# A nanobody against S-adenosylmethionine decarboxylase proenzyme

The starting nanobody sat against a largely helical surface of S-adenosylmethionine decarboxylase proenzyme from Cyanophyceae. All structures and binding effects here were predicted computationally, not measured.

Target: MEQSLFSLHPNPGWATKESATDLSSDATTRSATDTSATDMVGKHCILELYDCDPSKLDDETFLRHTITTAAQRAGATLLNLITHRFEPQGVTGLALLAESHISIHTWPENGYAAVDVFTCGDHTMPEKACEVLCEDLGAGRHALRSFLRETPAALGTTERMPAVPIAA

Starting binder: EVQLVESGGGLVQPGGSLRLSCAASGFPDDLRRMSWVRQAPGKGLEWVATINNYGNKIDYVDSVKGRFTISRDNAKKSLYLQMNSLRAEDTAVYYCARPSLFTGEIEYRGQGTLVTVSS

A model of the two together, with the target as the first chain:
Amino acid sequence: MEQSLFSLHPNPGWATKESATDLSSDATTRSATDTSATDMVGKHCILELYDCDPSKLDDETFLRHTITTAAQRAGATLLNLITHRFEPQGVTGLALLAESHISIHTWPENGYAAVDVFTCGDHTMPEKACEVLCEDLGAGRHALRSFLRETPAALGTTERMPAVPIAA
Amino acid sequence: EVQLVESGGGLVQPGGSLRLSCAASGFPDDLRRMSWVRQAPGKGLEWVATINNYGNKIDYVDSVKGRFTISRDNAKKSLYLQMNSLRAEDTAVYYCARPSLFTGEIEYRGQGTLVTVSS
């Protein structure tokens, strides 16, 4: 099973769209059941990139460029960017945005990158940042999960199962 | 301003060949993943082929595999579709498009070029 099989199937317009009718179309990511979502809500994308080009994952200058582009494509404002290349290899990048952040950590030896993109505001599109990073690093496969992040407006009064305390 | 301009369409007999071109301009960064999509008369859009930014990951709809070849020239910001062994069912308006990987939308699409395969 080649790496491209998972990342290219989203492009066949007929197959993947139809078979996804039963997923996340609902509930959990719609935690906006609370009414204050628009004021205090950010979207946090967690992105796993697999089978990336090892030379790009170890290229600090290239990563600075693609992180900058990712911020722009997300509709975000890049305020500062810190990168560090480790010995013998691997790069960490932290982008401070007016709208929150982008982070990336790379493992060239595994062809792997761990990415998170967190942006607040209706004008931002954090998935676009994820797309830039996925494509520029040549990922053969990926996994993307998204969550809404909101203030604890009604902590302890919801009809849902009691949450496990965050500190535990 | 972002523009995608297709060319190379025309009338061709079954079994013939055509080469489509797409010239991109106004993009603020790299083109990245690009696709050809087509619309047969009275039908919806159908995805045809996709090529990643580096040209090393390519995919085709099954009906064109072995007959069509997508390629790109990043220095010229151009995308191509070589169409061989054309069939009547390939008749469509062909569009050059930049797809959105995670949203499934088409971010940009040109005005199209008509390919008619007819005796």

Numbering is sequential along each chain and follows no antibody scheme. CDR1 met the target's acidic E135 and D136, CDR2 lay against target K56 and D136, and CDR3 covered a patch including target C130, E131, C134, H142 and L144. Each mutant was built from and compared with the incumbent, the best design so far.

## The charged helical face

The first mutant swapped R to Y at position 32 and E to V at position 107. Binder R32 had formed a salt bridge with target D136, and binder E107 with target R73 and K128. Predicted affinity was far lower, and no reliable pose emerged. Losing those charge pairs may have contributed, though neither swap was isolated.

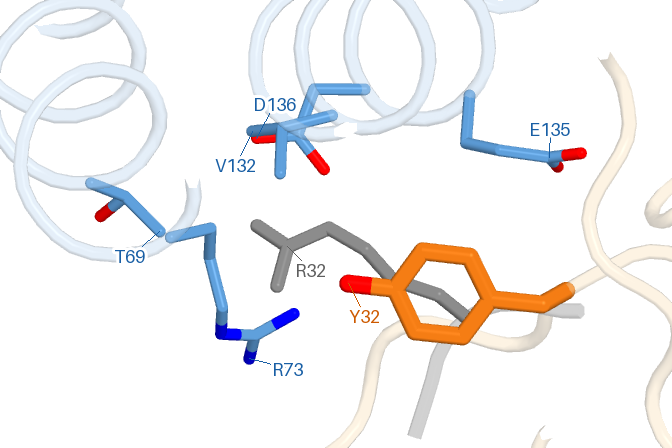
R (gray) to Y (orange) at position 32, with target R73, E135 and D136 in blue. Throughout, dashed lines are the polar contacts of just the one model drawn; the description keeps to bonds found in a majority of the models.

Next came Y to L at position 54 and F to W at position 102. The tyrosine had hydrogen-bonded to the backbone of target D136, while the phenylalanine had rested on the patch around target C134. This mutant was far inferior by the score. Its placement was uncertain, leaving no contacts to explain why.

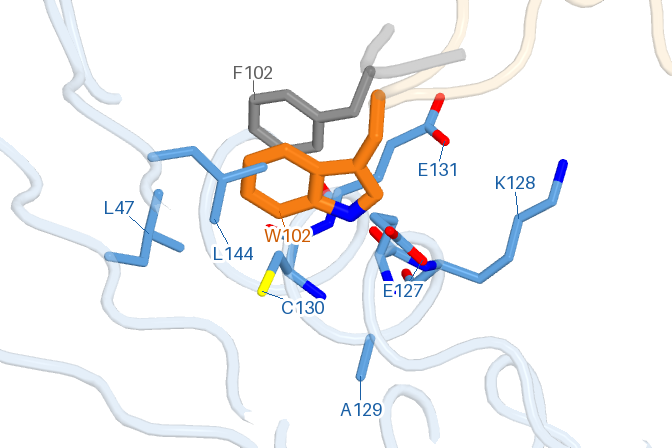
F to W at position 102, overlaid on the incumbent's pose near target L47, C130 and L144.

S to Y at position 100 replaced a CDR3 residue that only grazed target K128 and E131. Predicted affinity was much lower, with no dependable pose. The ring may have been too bulky so near the helix.

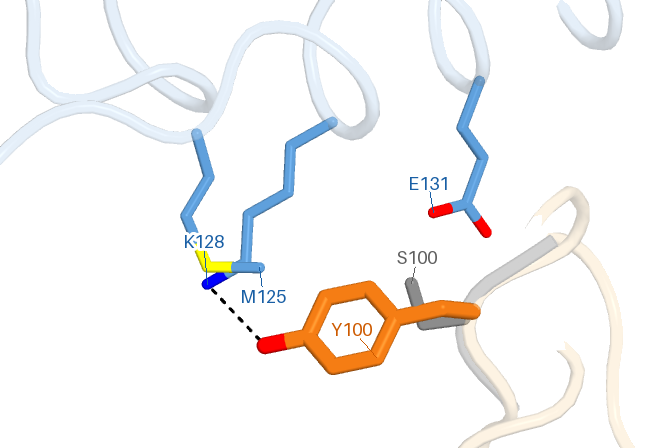
S to Y at position 100, beside target M125, K128 and E131.

Another mutant combined I to F at position 58, F to Y at position 102 and E to D at position 107. The isoleucine had lacked a steady partner, the phenylalanine had covered the target's C134 patch, and the glutamate had paired with target R73 and K128. It proved far inferior by the score. With no trustworthy pose, the cause remained open.

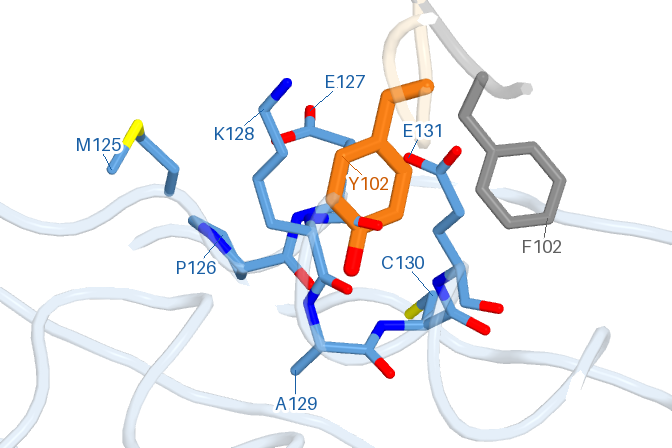
F to Y at position 102, overlaid on the incumbent's pose near target E127, C130 and E131.

## The target's N-terminal loop and acidic edge

R to S at position 33 came with I to T at position 58 and P to L at position 99. The arginine had made a backbone hydrogen bond with target E135, the isoleucine had no lasting contact, and the proline had brushed target E131. Predicted affinity was higher, and this became the incumbent. In a shifted pose, the serine added hydrogen bonding to target E135, the threonine grazed target W14, and the leucine leaned on target L8 and P10. Either the polar or the hydrophobic gain could have helped.

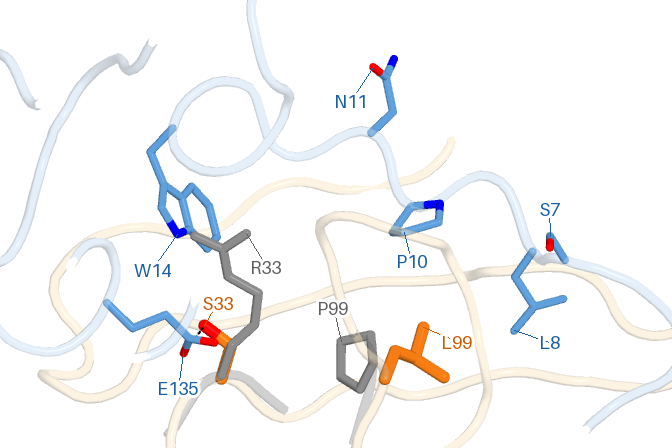
R to S at position 33 and P to L at position 99, with target L8, P10 and E135.

N to K at position 53 changed a CDR2 residue that scarcely reached target D136. The mutant was superior by the score and was carried forward. As the pose adjusted, the lysine lay along target E135 and formed a salt bridge with D136. Its length and positive charge probably suited this acidic edge.

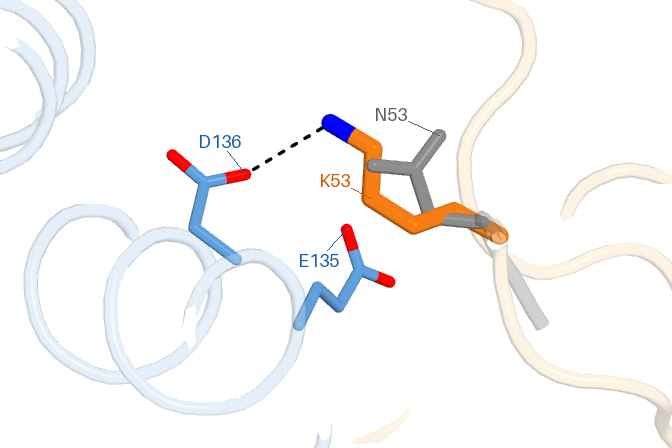
N to K at position 53, beside target E135 and D136.

R to Y at position 32 was then paired with K to R at position 57. Binder R32 had bridged to target E135 and D136 but sat near the positive target R73; binder K57 had hydrogen-bonded to the backbone of target D51 and G138. Predicted affinity came out higher, and both swaps were kept. The pose moved, with the tyrosine against target E135 and the new arginine retaining the backbone bonds while touching target G140. Less repulsion, broader loop contact or both may explain the gain.

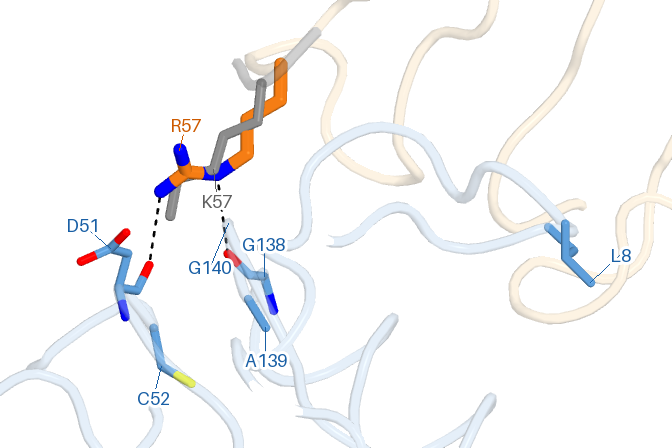
K to R at position 57, near target D51, G138 and G140.

## CDR3 and its neighbors along the helix

One mutant swapped S to N at position 100, L to N at position 101 and F to I at position 102. The serine had hydrogen-bonded to target E131, and both hydrophobic residues had covered target C134. The result was far inferior by the score. In a shifted pose, binder N100 merely touched target E131, binder N101 traded its packing for a hydrogen bond to target E135, and the isoleucine kept the ring's partners. Reduced nonpolar burial was a plausible cause.

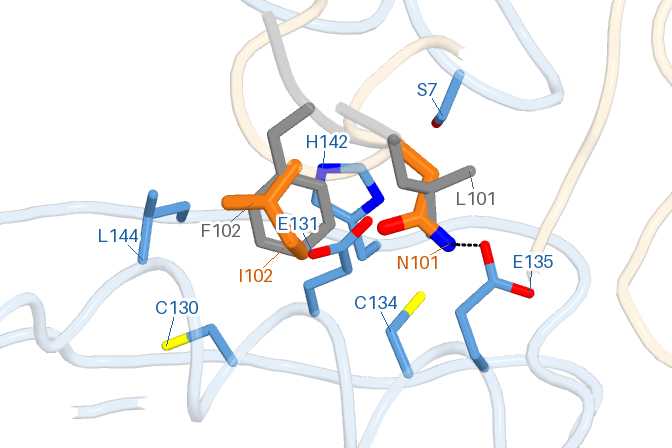
F to I at position 102 and L to N at position 101, with target C134, E135 and L144.

D to F at position 29, Y to F at position 54 and S to I at position 100 followed together. The old residues had made, respectively, a salt bridge to target R73 and hydrogen bonds to the target's D136 backbone and E131. Predicted affinity was far lower, and the binder could not be reliably placed. Removing several polar links at once may have been responsible.

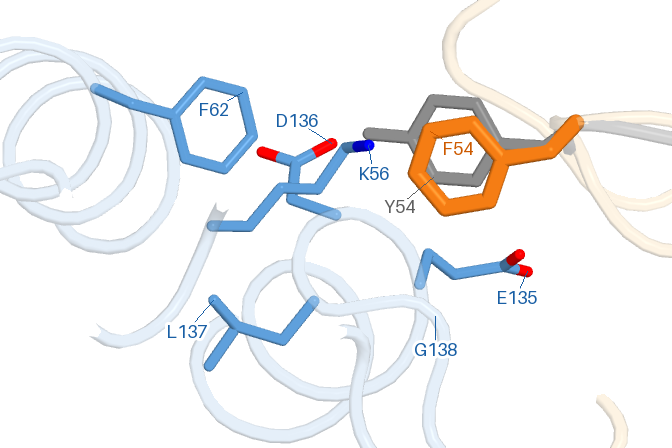
Y to F at position 54, overlaid on the incumbent's pose near target K56, D136 and G138.

S to D at position 100 altered only the serine bonded to target E131. Predicted affinity was about unchanged, and the incumbent stayed. The aspartate found no steady partner, but the pose shifted and binder R98 gained a salt bridge to target E131, perhaps compensating.

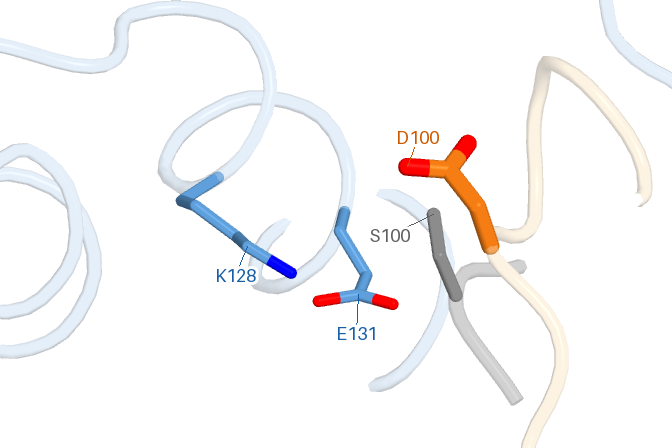
S to D at position 100, beside target K128 and E131.

## CDR2 and the target's loop backbone

K to F at position 53, R to N at position 57 and E to R at position 107 were combined. The old side chains had held target D136, the backbone of target D51 and G138, and target K128, respectively. By the score, this mutant was far inferior. No convincing pose was found, though poorer charge matching was a reasonable suspicion.

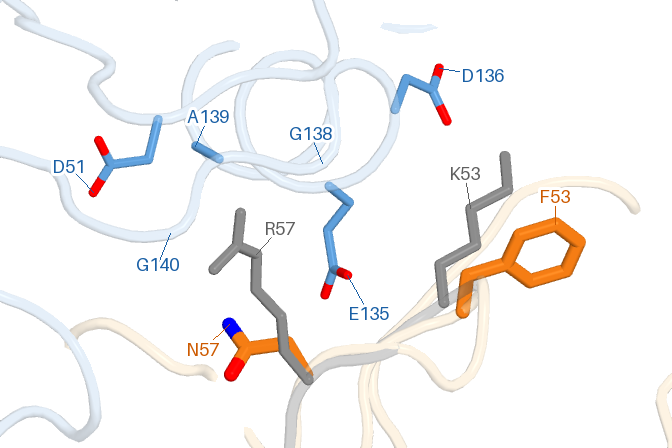
R to N at position 57 and K to F at position 53, overlaid on the incumbent's pose near target D51 and D136.

Within CDR2, K to R at position 53 accompanied Y to L at position 54 and R to L at position 57. The original trio had engaged target D51, K56, D136, G138 and G140. Predicted affinity was much lower. The pose shifted, neither leucine kept steady contact, and the new arginine bonded to the backbone of target E135 while approaching the positive target K56. Leucine side chains cannot hydrogen-bond, which likely mattered here.

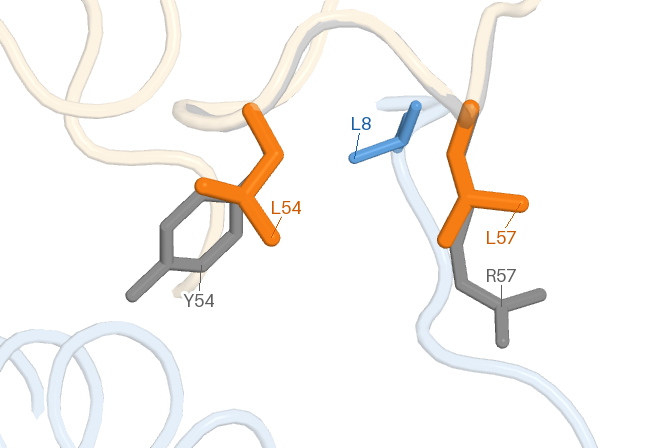
R to L at position 57 and Y to L at position 54 near target L8, with the old binder overlaid on the new pose.

## The hydrophobic patch and the surrounding rim

Y to R at position 32 came with L to F at position 101. Both old residues had touched target E135, the leucine also meeting target E131 and C134. The mutant was inferior by the score. The arginine regained its salt bridge to target D136 and the phenylalanine kept the leucine's partners, so the contacts did not explain the loss.

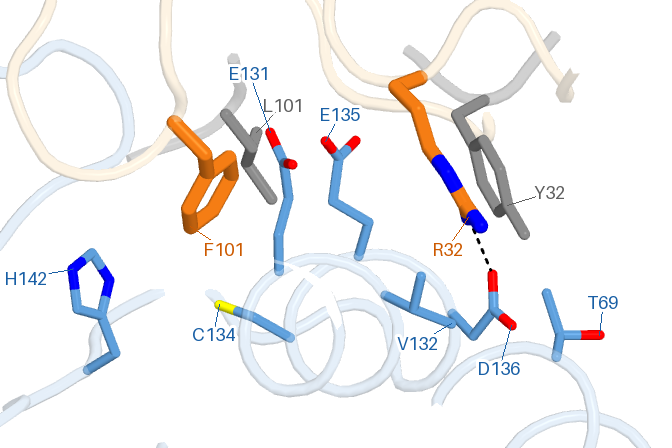
L to F at position 101 and Y to R at position 32, with target E131, C134 and D136.

Made alone, F to Y at position 102 added a hydroxyl to the ring lying on target C130, E131, C134, H142 and L144. Predicted affinity was far lower. The binder adopted a different pose, in which the ring no longer met target C134. This largely nonpolar site probably accommodated the hydroxyl poorly.

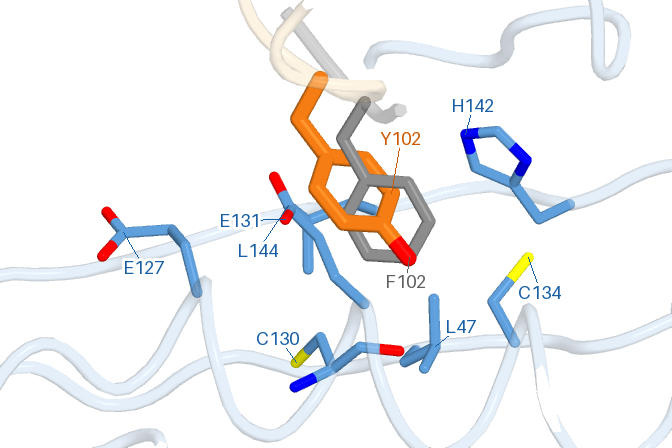
F to Y at position 102 near target C130, C134 and L144, with the old binder overlaid on the new pose.

R to T at position 57 and E to W at position 107 replaced residues bonded to the target's D51 and G138 backbone and to target K128, respectively. The pair was far inferior by the score. After a shift, the threonine touched target L8 and the tryptophan lay against target K128. Packing apparently failed to replace the polar bonds.

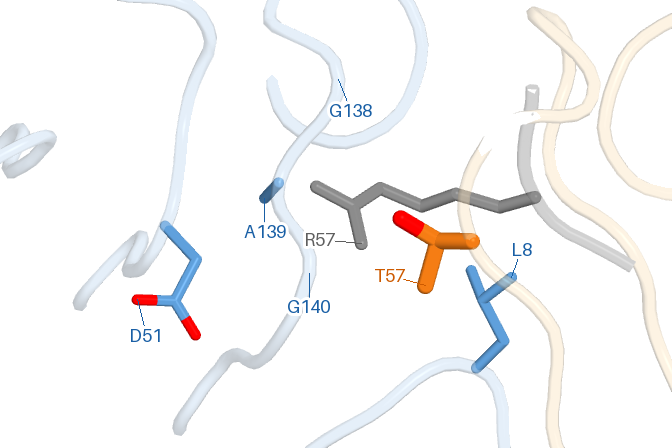
R to T at position 57, with target L8, D51 and G138.

S to D at position 33 was joined by F to Y at position 102. The serine had hydrogen-bonded to target E135, and the ring had occupied the hydrophobic patch. Predicted affinity was much lower, without a credible pose. The tyrosine alone had been very costly, so the aspartate's effect was unclear.

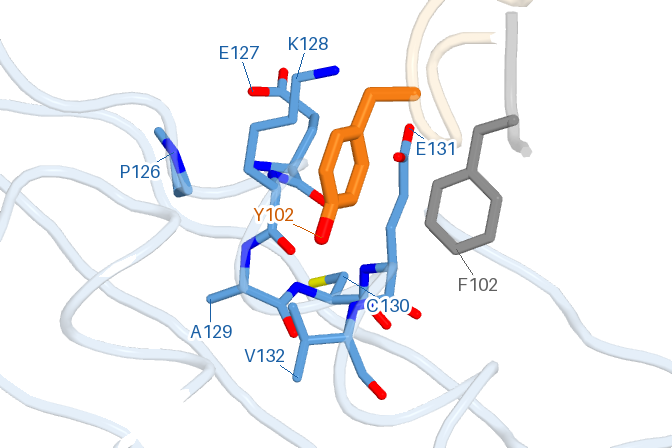
F to Y at position 102, overlaid on the incumbent's pose near target E127, C130 and E131.

S to I at position 33 and R to K at position 98 changed that same serine and an arginine near the like-charged target R73. This mutant was inferior by the score. The lysine formed a salt bridge with target E131, while the isoleucine touched target W14 and E135 without hydrogen bonding. That loss, with reduced CDR3 packing, may have outweighed the new charge pair.

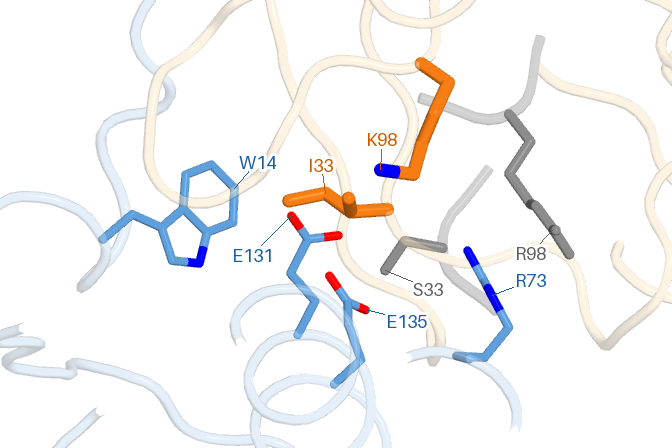
S to I at position 33 and R to K at position 98, with target W14, R73, E131 and E135.

## The whole interface

The best design overall carried Y32, S33, K53, R57, T58 and L99. It was far superior to the start by the score, with a confidently modelled interface.

Final binder: EVQLVESGGGLVQPGGSLRLSCAASGFPDDLYSMSWVRQAPGKGLEWVATINKYGNRTDYVDSVKGRFTISRDNAKKSLYLQMNSLRAEDTAVYYCARLSLFTGEIEYRGQGTLVTVSS

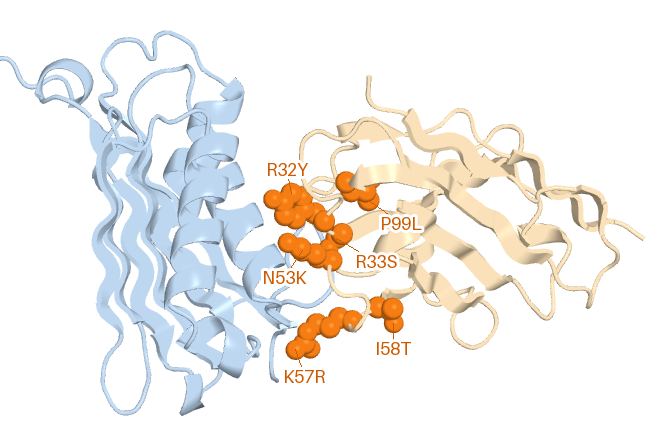
The final complex, with the target pale blue, the binder pale orange and side chains differing from the start as orange spheres.

The predictions favored a hydrophobic CDR3 center surrounded by polar anchors. Binder L101 and F102 covered the patch around target C134, and single swaps supported phenylalanine over tyrosine at position 102 and a positive lysine at position 53 facing target D136. Combined swaps suggested, less firmly, a small hydrogen-bonding residue at binder position 33, tyrosine at 54 and arginine at 57 to reach the target's backbone, and glutamate at 107 opposite target K128.

The predictions disfavored a hydroxyl on the ring at position 102, a bulky tyrosine at position 100 (where aspartate was tolerated), and combinations that exchanged the polar anchors for hydrophobic side chains.